# A minibinder against a DUF2124 domain-containing protein

The target is a DUF2124 domain-containing protein from Euryarchaeota.

Target sequence: MNYRGINGLLTAFVESVKDLDKEARVTFAGSVGVCTPFVELLAYSVRNKGFEMAFIPDAIVKDARKMKLIERIGYQVIDEEADPNDSDTVVILGGLAMPFSKKTAEDILKMIDEISNKKTKIIGVGFMGIFEKQSWMDRIDFDVVIDGTIDPVRIIRS

Starting binder sequence: MTRAERVAEAIRKDPQEGSFELLRYLSENYDKIENSGVEDPEAFAAFIYLARLLKREAVKQLS

Backbone model:
Amino acid sequence: MNYRGINGLLTAFVESVKDLDKEARVTFAGSVGVCTPFVELLAYSVRNKGFEMAFIPDAIVKDARKMKLIERIGYQVIDEEADPNDSDTVVILGGLAMPFSKKTAEDILKMIDEISNKKTKIIGVGFMGIFEKQSWMDRIDFDVVIDGTIDPVRIIRS
Amino acid sequence: MTRAERVAEAIRKDPQEGSFELLRYLSENYDKIENSGVEDPEAFAAFIYLARLLKREAVKQLS
Repeated sequence: MNYRGINGLLTAFVESVKDLDKEARVTFAGSVGVCTPFVELLAYSVRNKGFEMAFIPDAIVKDARKMKLIERIGYQVIDEEADPNDSDTVVILGGLAMPFSKKTAEDILKMIDEISNKKTKIIGVGFMGIFEKQSWMDRIDFDVVIDGTIDPVRIIRS
Repeated sequence: MTRAERVAEAIRKDPQEGSFELLRYLSENYDKIENSGVEDPEAFAAFIYLARLLKREAVKQLS
């Protein structure tokens, strides 16, 4: 499947979670600010699935927050504590792999171990090959990695 | 008009196509965004703003 642009990103995500049951627990983890809008957009793309969704800022499990669908705005991370234990899917955003985040693959593995069960699906969502560049593909056993890149680039007028 | 303003215009016009301009912005400013908390807070803030704009426009398109 050739996925293109923001619609392609969302379609790929929807397909990656299509096998989850109604009311499945989906937990996103990402860097605050940089990842949050993408997390909220991903959650919006599956708003009709009945998932229970939460966001863990900076892979710090105790800081987990609930997400809520707000009419005319979309999904938002809200200032209400969540319990991400026993997640059916953990979605790792590429911002955690950026150097400014100060997170290692080991930090992510510890978070995953704390909140997952034997059947938990691990999904990566990043841009420009960030997980590959940081060698997280070798350390984290992702079931799916969704990566957005620029291709093709055209000069239409010069 | 700044580069960030041009990306914002592209996203508002068509979030599907504007997402490529956002990815280009990320690619061209990757090192600056990596250091943005200290060395280039403008690049960091601009990226956050553009990502939030993309979210809003994509939600409208999907609604």

All structures and binding effects described here are inferred by computation, not observed in experiments.

## Helix 2, away from the contact surface

The first step makes the change Y25->F in the binder's helix 2, where the tyrosine has no lasting contact with the target. Predicted affinity rises sharply, and the variant becomes the current lead. F25 also stays clear of the target, although binder F47 gains contact with target F38, while binder L23 and S63 lose target T149 and Y44, respectively. These contacts do not explain so large a gain; removing the hydroxyl may help the binder's own packing.

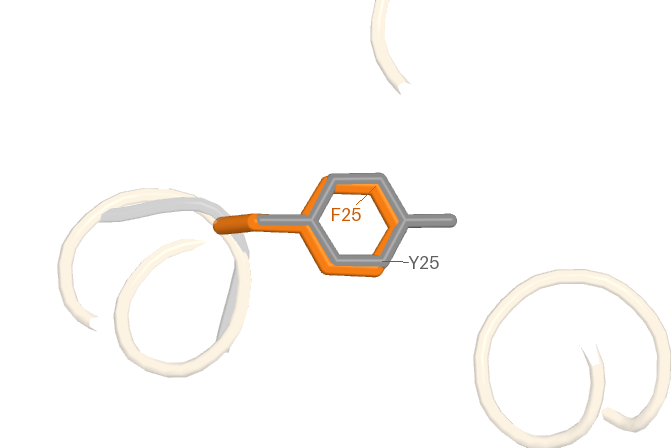
Y25->F, with the old side chain in gray and the new in orange; target residues, blue in other close-ups, are too distant to appear. In every panel, a dashed line is a polar contact in that particular model; some don't hold up in repeat predictions, and the text doesn't count them.

## Helix 3 and the target surface around P37

The next step combines P15->V and K55->Y. Binder P15 only grazes target I6, whereas K55, in helix 3, lies against target P37, E40 and L41, forms a salt bridge with E40 and hydrogen-bonds to the backbone of Y75. The pair is predicted to destabilize the complex severely and is dropped. The model can no longer place the binder reliably. Loss of the charge pair is a plausible cause, but the two changes cannot be judged separately.

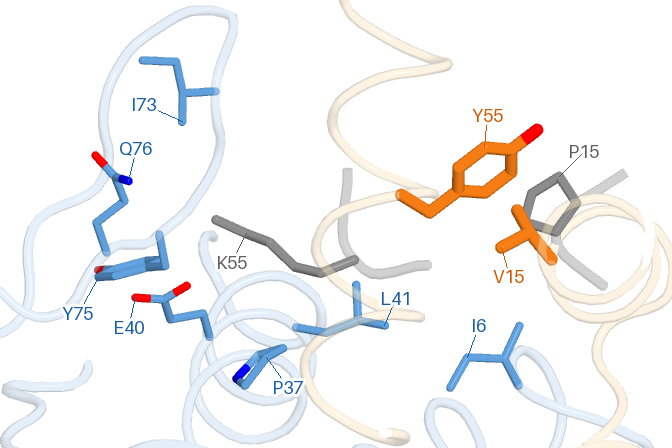
P15->V and K55->Y, overlaid on the earlier pose beside target I6, P37, E40, L41 and Y75.

Near the end of helix 3, L62->Y replaces a leucine that rests on target Y44. By the model, this variant is less likely to bind, so leucine stays. The tyrosine hydrogen-bonds to target N7 instead, which suggests that a polar link here is a poor exchange for nonpolar contact with the aromatic ring.

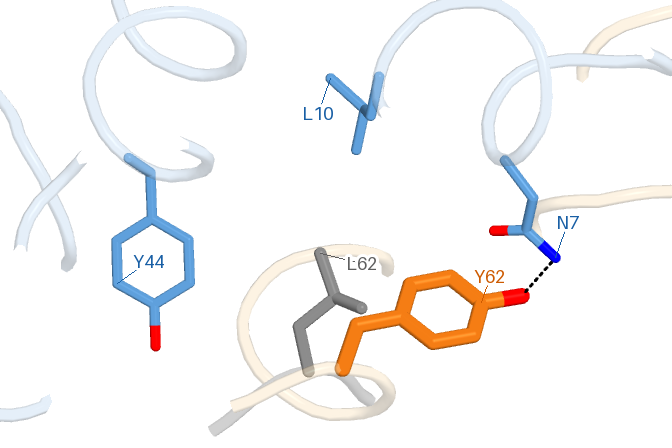
L62->Y with target N7, L10 and Y44.

R52->Y and L54->W come together, at binder positions that touch target P37 and I6, respectively. Predicted affinity falls steeply, and neither is kept. No dependable bound arrangement emerges. The rigid rings may crowd the helix away from the target, though either change could be responsible.

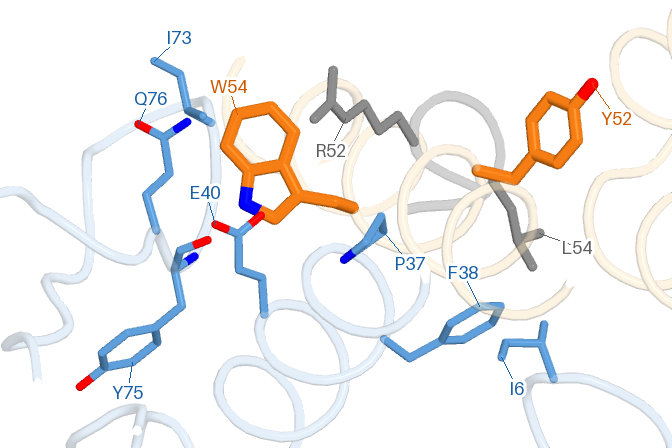
R52->Y and L54->W, overlaid on the earlier pose near target I6, P37, F38 and E40.

## Helix 2 against target F38, M98 and F127

L22->M alters a binder leucine that only just reaches target F38. Predicted affinity is essentially unchanged, and the current lead keeps L22. Methionine makes fuller contact with the ring, but that alone appears insufficient, perhaps because ordering a flexible chain has a cost.

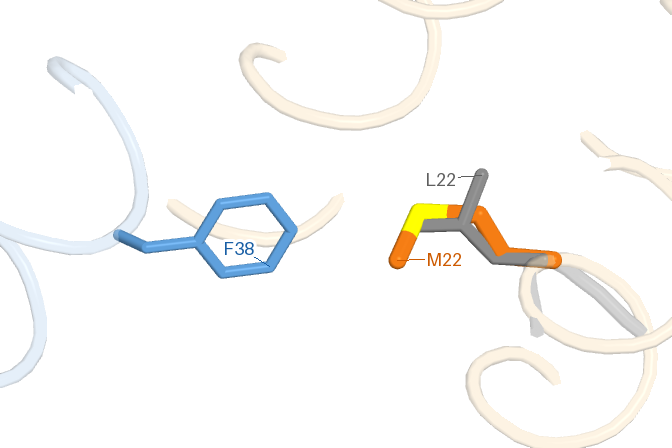
L22->M beside target F38.

At the end of helix 2, E34->S replaces a glutamate in marginal contact with target Q134. The change is predicted to stabilize the complex and is carried forward. S34 sits against target M98, and its backbone hydrogen-bonds to that of target F100. Elsewhere, binder L23 regains target T149, and binder Y30 loosens from M98. The benefit may come from the close approach of the two backbones, which need not be unique to serine.

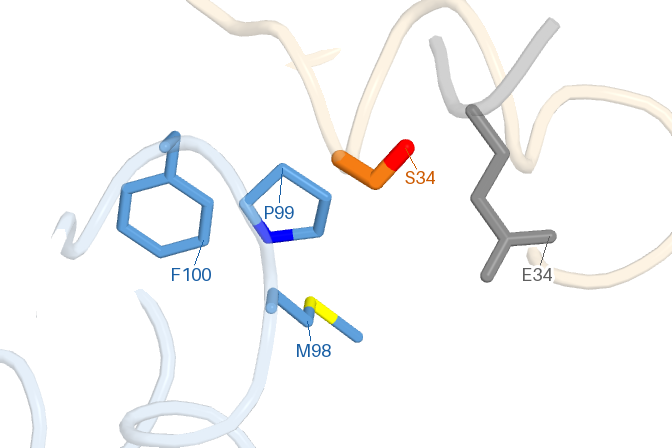
E34->S near target M98, P99 and F100, with the old binder overlaid on the new pose.

The step L23->T changes a binder leucine lying against target F127 and T149. The model finds binding far less likely, and the change is discarded. Threonine holds no steady contact, the binder shifts, and the salt bridge from binder E17 to target R4 disappears. A short side chain bearing a hydroxyl probably suits this nonpolar contact poorly.

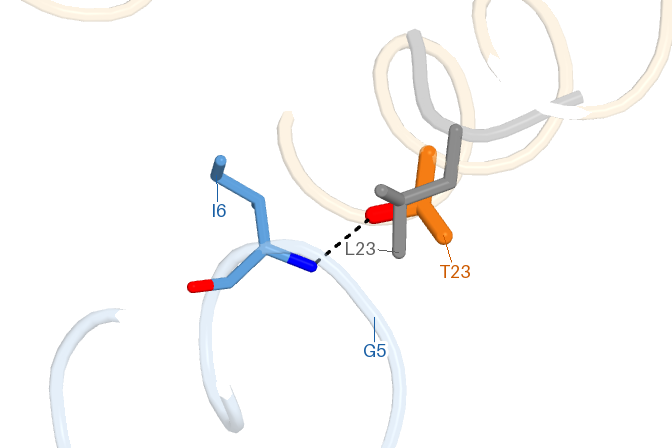
L23->T with target G5 and I6, the old binder overlaid on the new pose.

L23->V replaces the same leucine, again starting from its contacts with target F127 and T149. Predicted affinity holds about level, and leucine remains in the current lead. Valine keeps F127 while giving up T149. Since valine and threonine are nearly the same shape, the comparison suggests that nonpolar character matters more here than length.

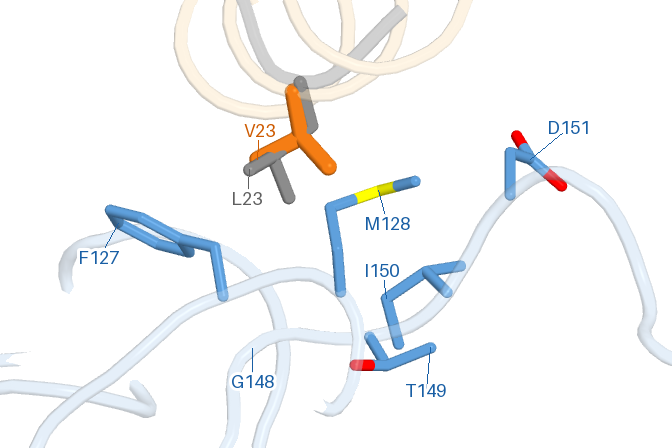
L23->V among target F127, M128, T149 and I150.

## Helix 3 against target I6

L54->P acts alone on the binder leucine that meets target I6. It is predicted to destabilize the complex greatly and is set aside. The model settles on no trustworthy placement. Proline lacks the amide hydrogen that a helix uses for bonding, so it may distort helix 3 as well as remove the leucine contact.

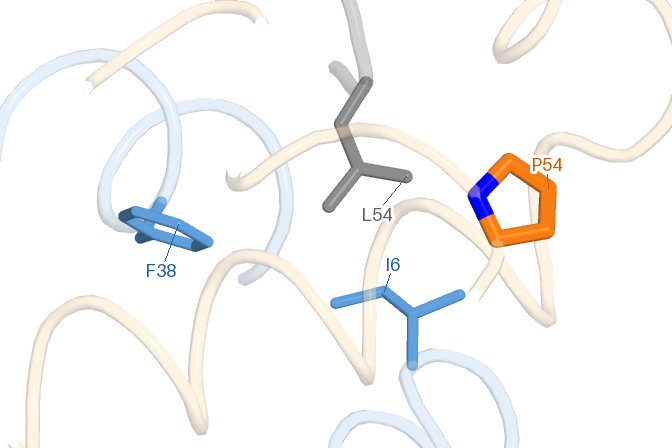
L54->P, overlaid on the earlier pose beside target I6 and F38.

## The end of helix 2 and the adjoining loop

In the binder loop after helix 2, S36->G removes a side chain that brushes target F100. Predicted affinity rises, and G36 joins the current lead. Its own contact with F100 is just as faint, but binder F20 and L23 now reach target I150, while binder E17 loses its salt bridge to target R4. The effect is probably indirect: glycine permits backbone angles that may let the helices settle differently.

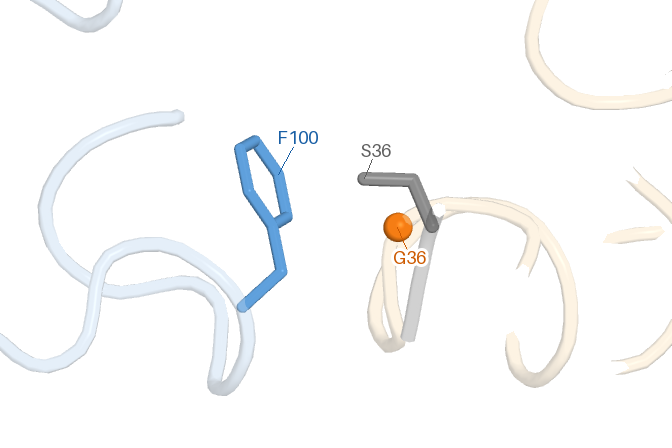
S36->G next to target F100.

The following step pairs I33->Y with S34->A. Binder I33 skims target F100, and S34 has its M98 contact and its backbone bond to F100. By the model, the variant is much less likely to bind, and it goes no further. Y33 and Y30 of the binder meet target M98 and A34 meets P99, but the backbone bond is gone, and binder F20 and L23 lose target I150. The helix may have been displaced, though by which change is unresolved.

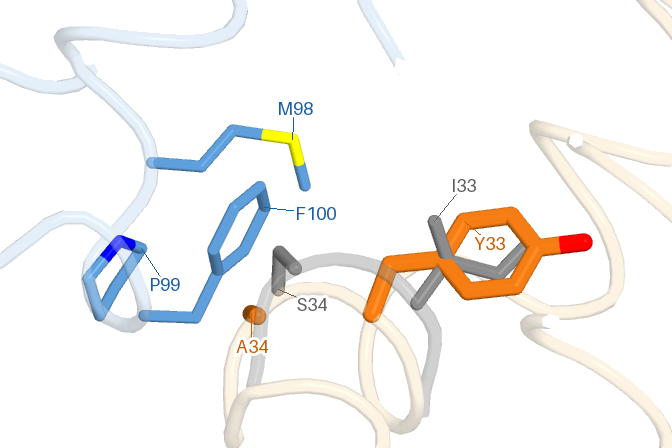
I33->Y and S34->A with target M98, P99 and F100.

S34->E returns glutamate to the binder position that engages target M98 and F100, now with G36 present. Predicted stability is about the same, so S34 stays. E34 leans on target P99 and preserves the backbone bond to F100, while binder Y30 regains M98. Serine's earlier advantage thus seems to depend on context; the glycine loop may allow that bond with either side chain.

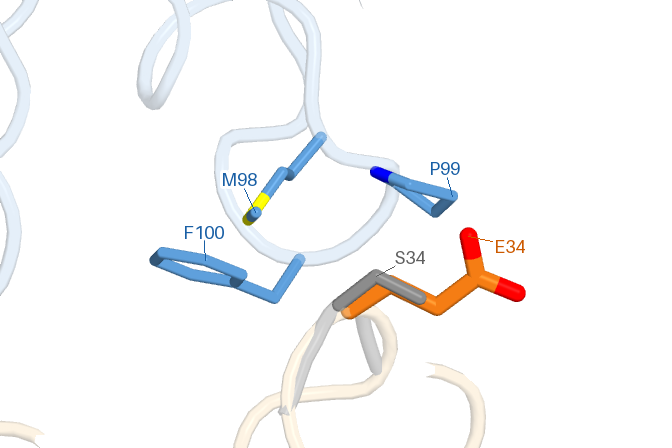
S34->E with target M98, P99 and F100.

## The target patch of M98, M128 and I130

Y30->I replaces a binder tyrosine that sits loosely near target M98, M128, I130 and K133. The model rates binding about equally likely, and the change is not adopted. I30 makes only glancing contact with M98, although binder L23 gains target M128 and binder I33 gains M98. Isoleucine may be too short to fill the patch.

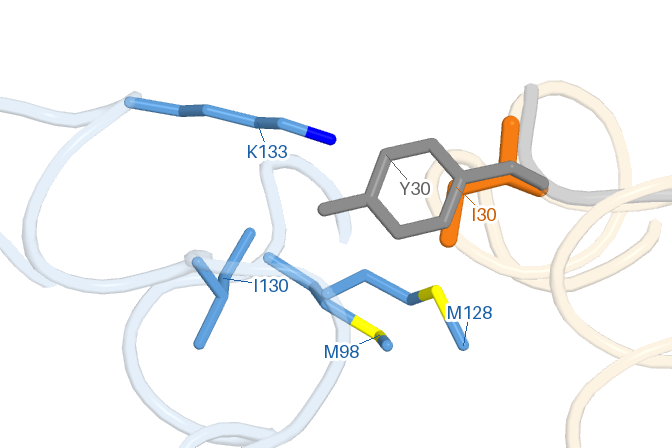
Y30->I facing target M98, M128, I130 and K133.

L22->F and Y30->M together alter two lightly engaged binder residues, the first near target F38 and the second near that same patch. The pair is predicted to stabilize the complex, and both enter the current lead. F22 now presses against F38, and M30 nestles among target M98, M128 and I130. Binder L23 and S27 gain target M128, and binder S19 gains G5. In exchange, binder Q16 loses its contact with G5 and a hydrogen bond to N7, and binder F20 loses I150. An aromatic pairing and a pliable nonpolar chain plausibly improve the fit, but neither change is tested alone.

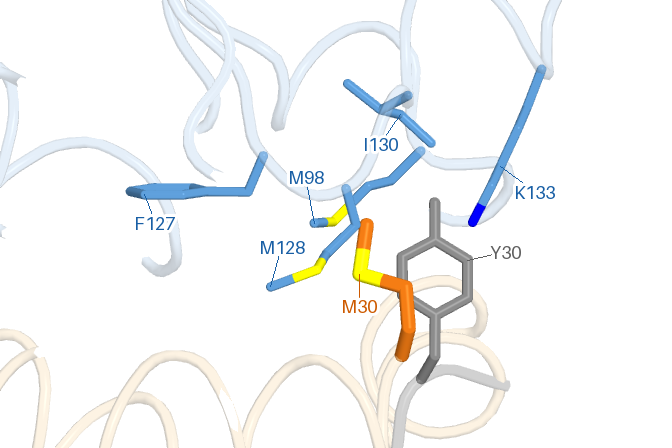
Y30->M among target M98, F127, M128, I130 and K133.

## The surface from target I6 to F127

The next step joins L23->R with A51->I. Binder L23 now contacts target F127 and M128, and binder A51 fits against target P37 and F38. Predicted affinity falls a long way, leaving the current lead in place. R23 reaches target F127, G148 and I150 and hydrogen-bonds to the backbone of T149, but I51 has only tenuous contact with V34, P37 and F38. Binder F22 also loses F38, and binder I33 and S34 lose M98. A charge in nonpolar surroundings, added bulk at a close approach, or both may be to blame.

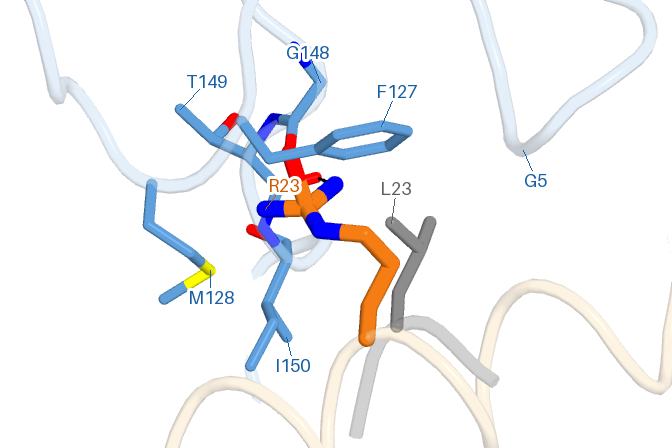
L23->R with target F127, M128, G148, T149 and I150.

S19->Y replaces a binder serine that lies against target G5 and I6 and hydrogen-bonds to the I6 backbone. The change is predicted to destabilize the complex and is not retained. Tyrosine keeps both neighbors and adds target F127, but the hydrogen bond is lost, as are those from binder Q16 to the backbone of target R4 and I6. Binder L23 also leaves M128. Restored links from binder Q16, E17 and F20 to target N7, R4 and I150, respectively, do not compensate. A small hydroxyl side chain probably lets the helix lie close enough to bond with the target backbone.

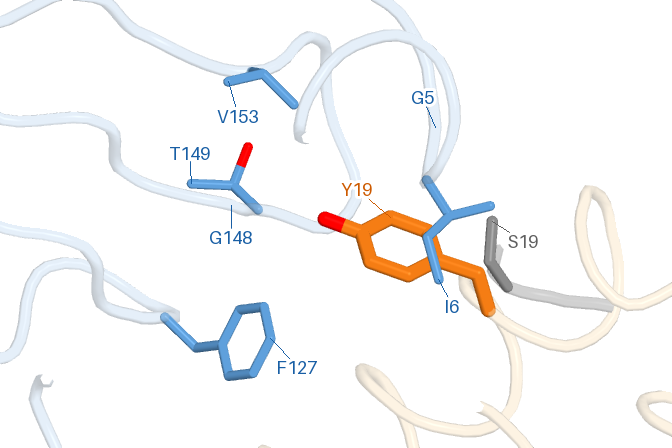
S19->Y near target G5, I6 and F127.

## The interface as a whole

The highest-ranked design carries Y25->F, E34->S, S36->G, L22->F and Y30->M. By the model, it is far more likely to bind than the starting design, and its interface is predicted with confidence.

Final binder sequence: MTRAERVAEAIRKDPQEGSFEFLRFLSENMDKISNGGVEDPEAFAAFIYLARLLKREAVKQLS

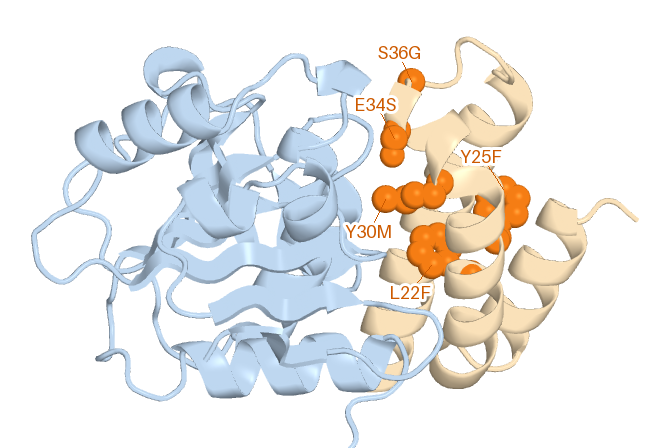
The final complex, with the target in pale blue, the binder in pale orange and side chains that differ from the start as orange spheres.

The predictions favor a largely nonpolar interface secured by well-placed polar bonds. On binder helix 2, Q16 and a small S19 bond to the target backbone around I6. Position 23 suits leucine or valine against target F127, and F22 and M30 are favored as a pair, covering target F38 and the patch of M98, M128 and I130. A backbone bond from binder position 34 to target F100 appears useful, as do phenylalanine at 25 and glycine at 36, probably indirectly.

On helix 3, the predictions favor keeping the existing fit: binder F44, F47 and I48 around target V34, a small A51 against P37 and F38, leucines at 54 and 62 against I6 and Y44, and a positive K55 beside E40. They disfavor threonine at 23, proline at 54 and tyrosine at 19 or 62. Arginine at 23 and bulky replacements at 33, 51, 52, 54 and 55 also look risky, although that evidence comes only from paired changes.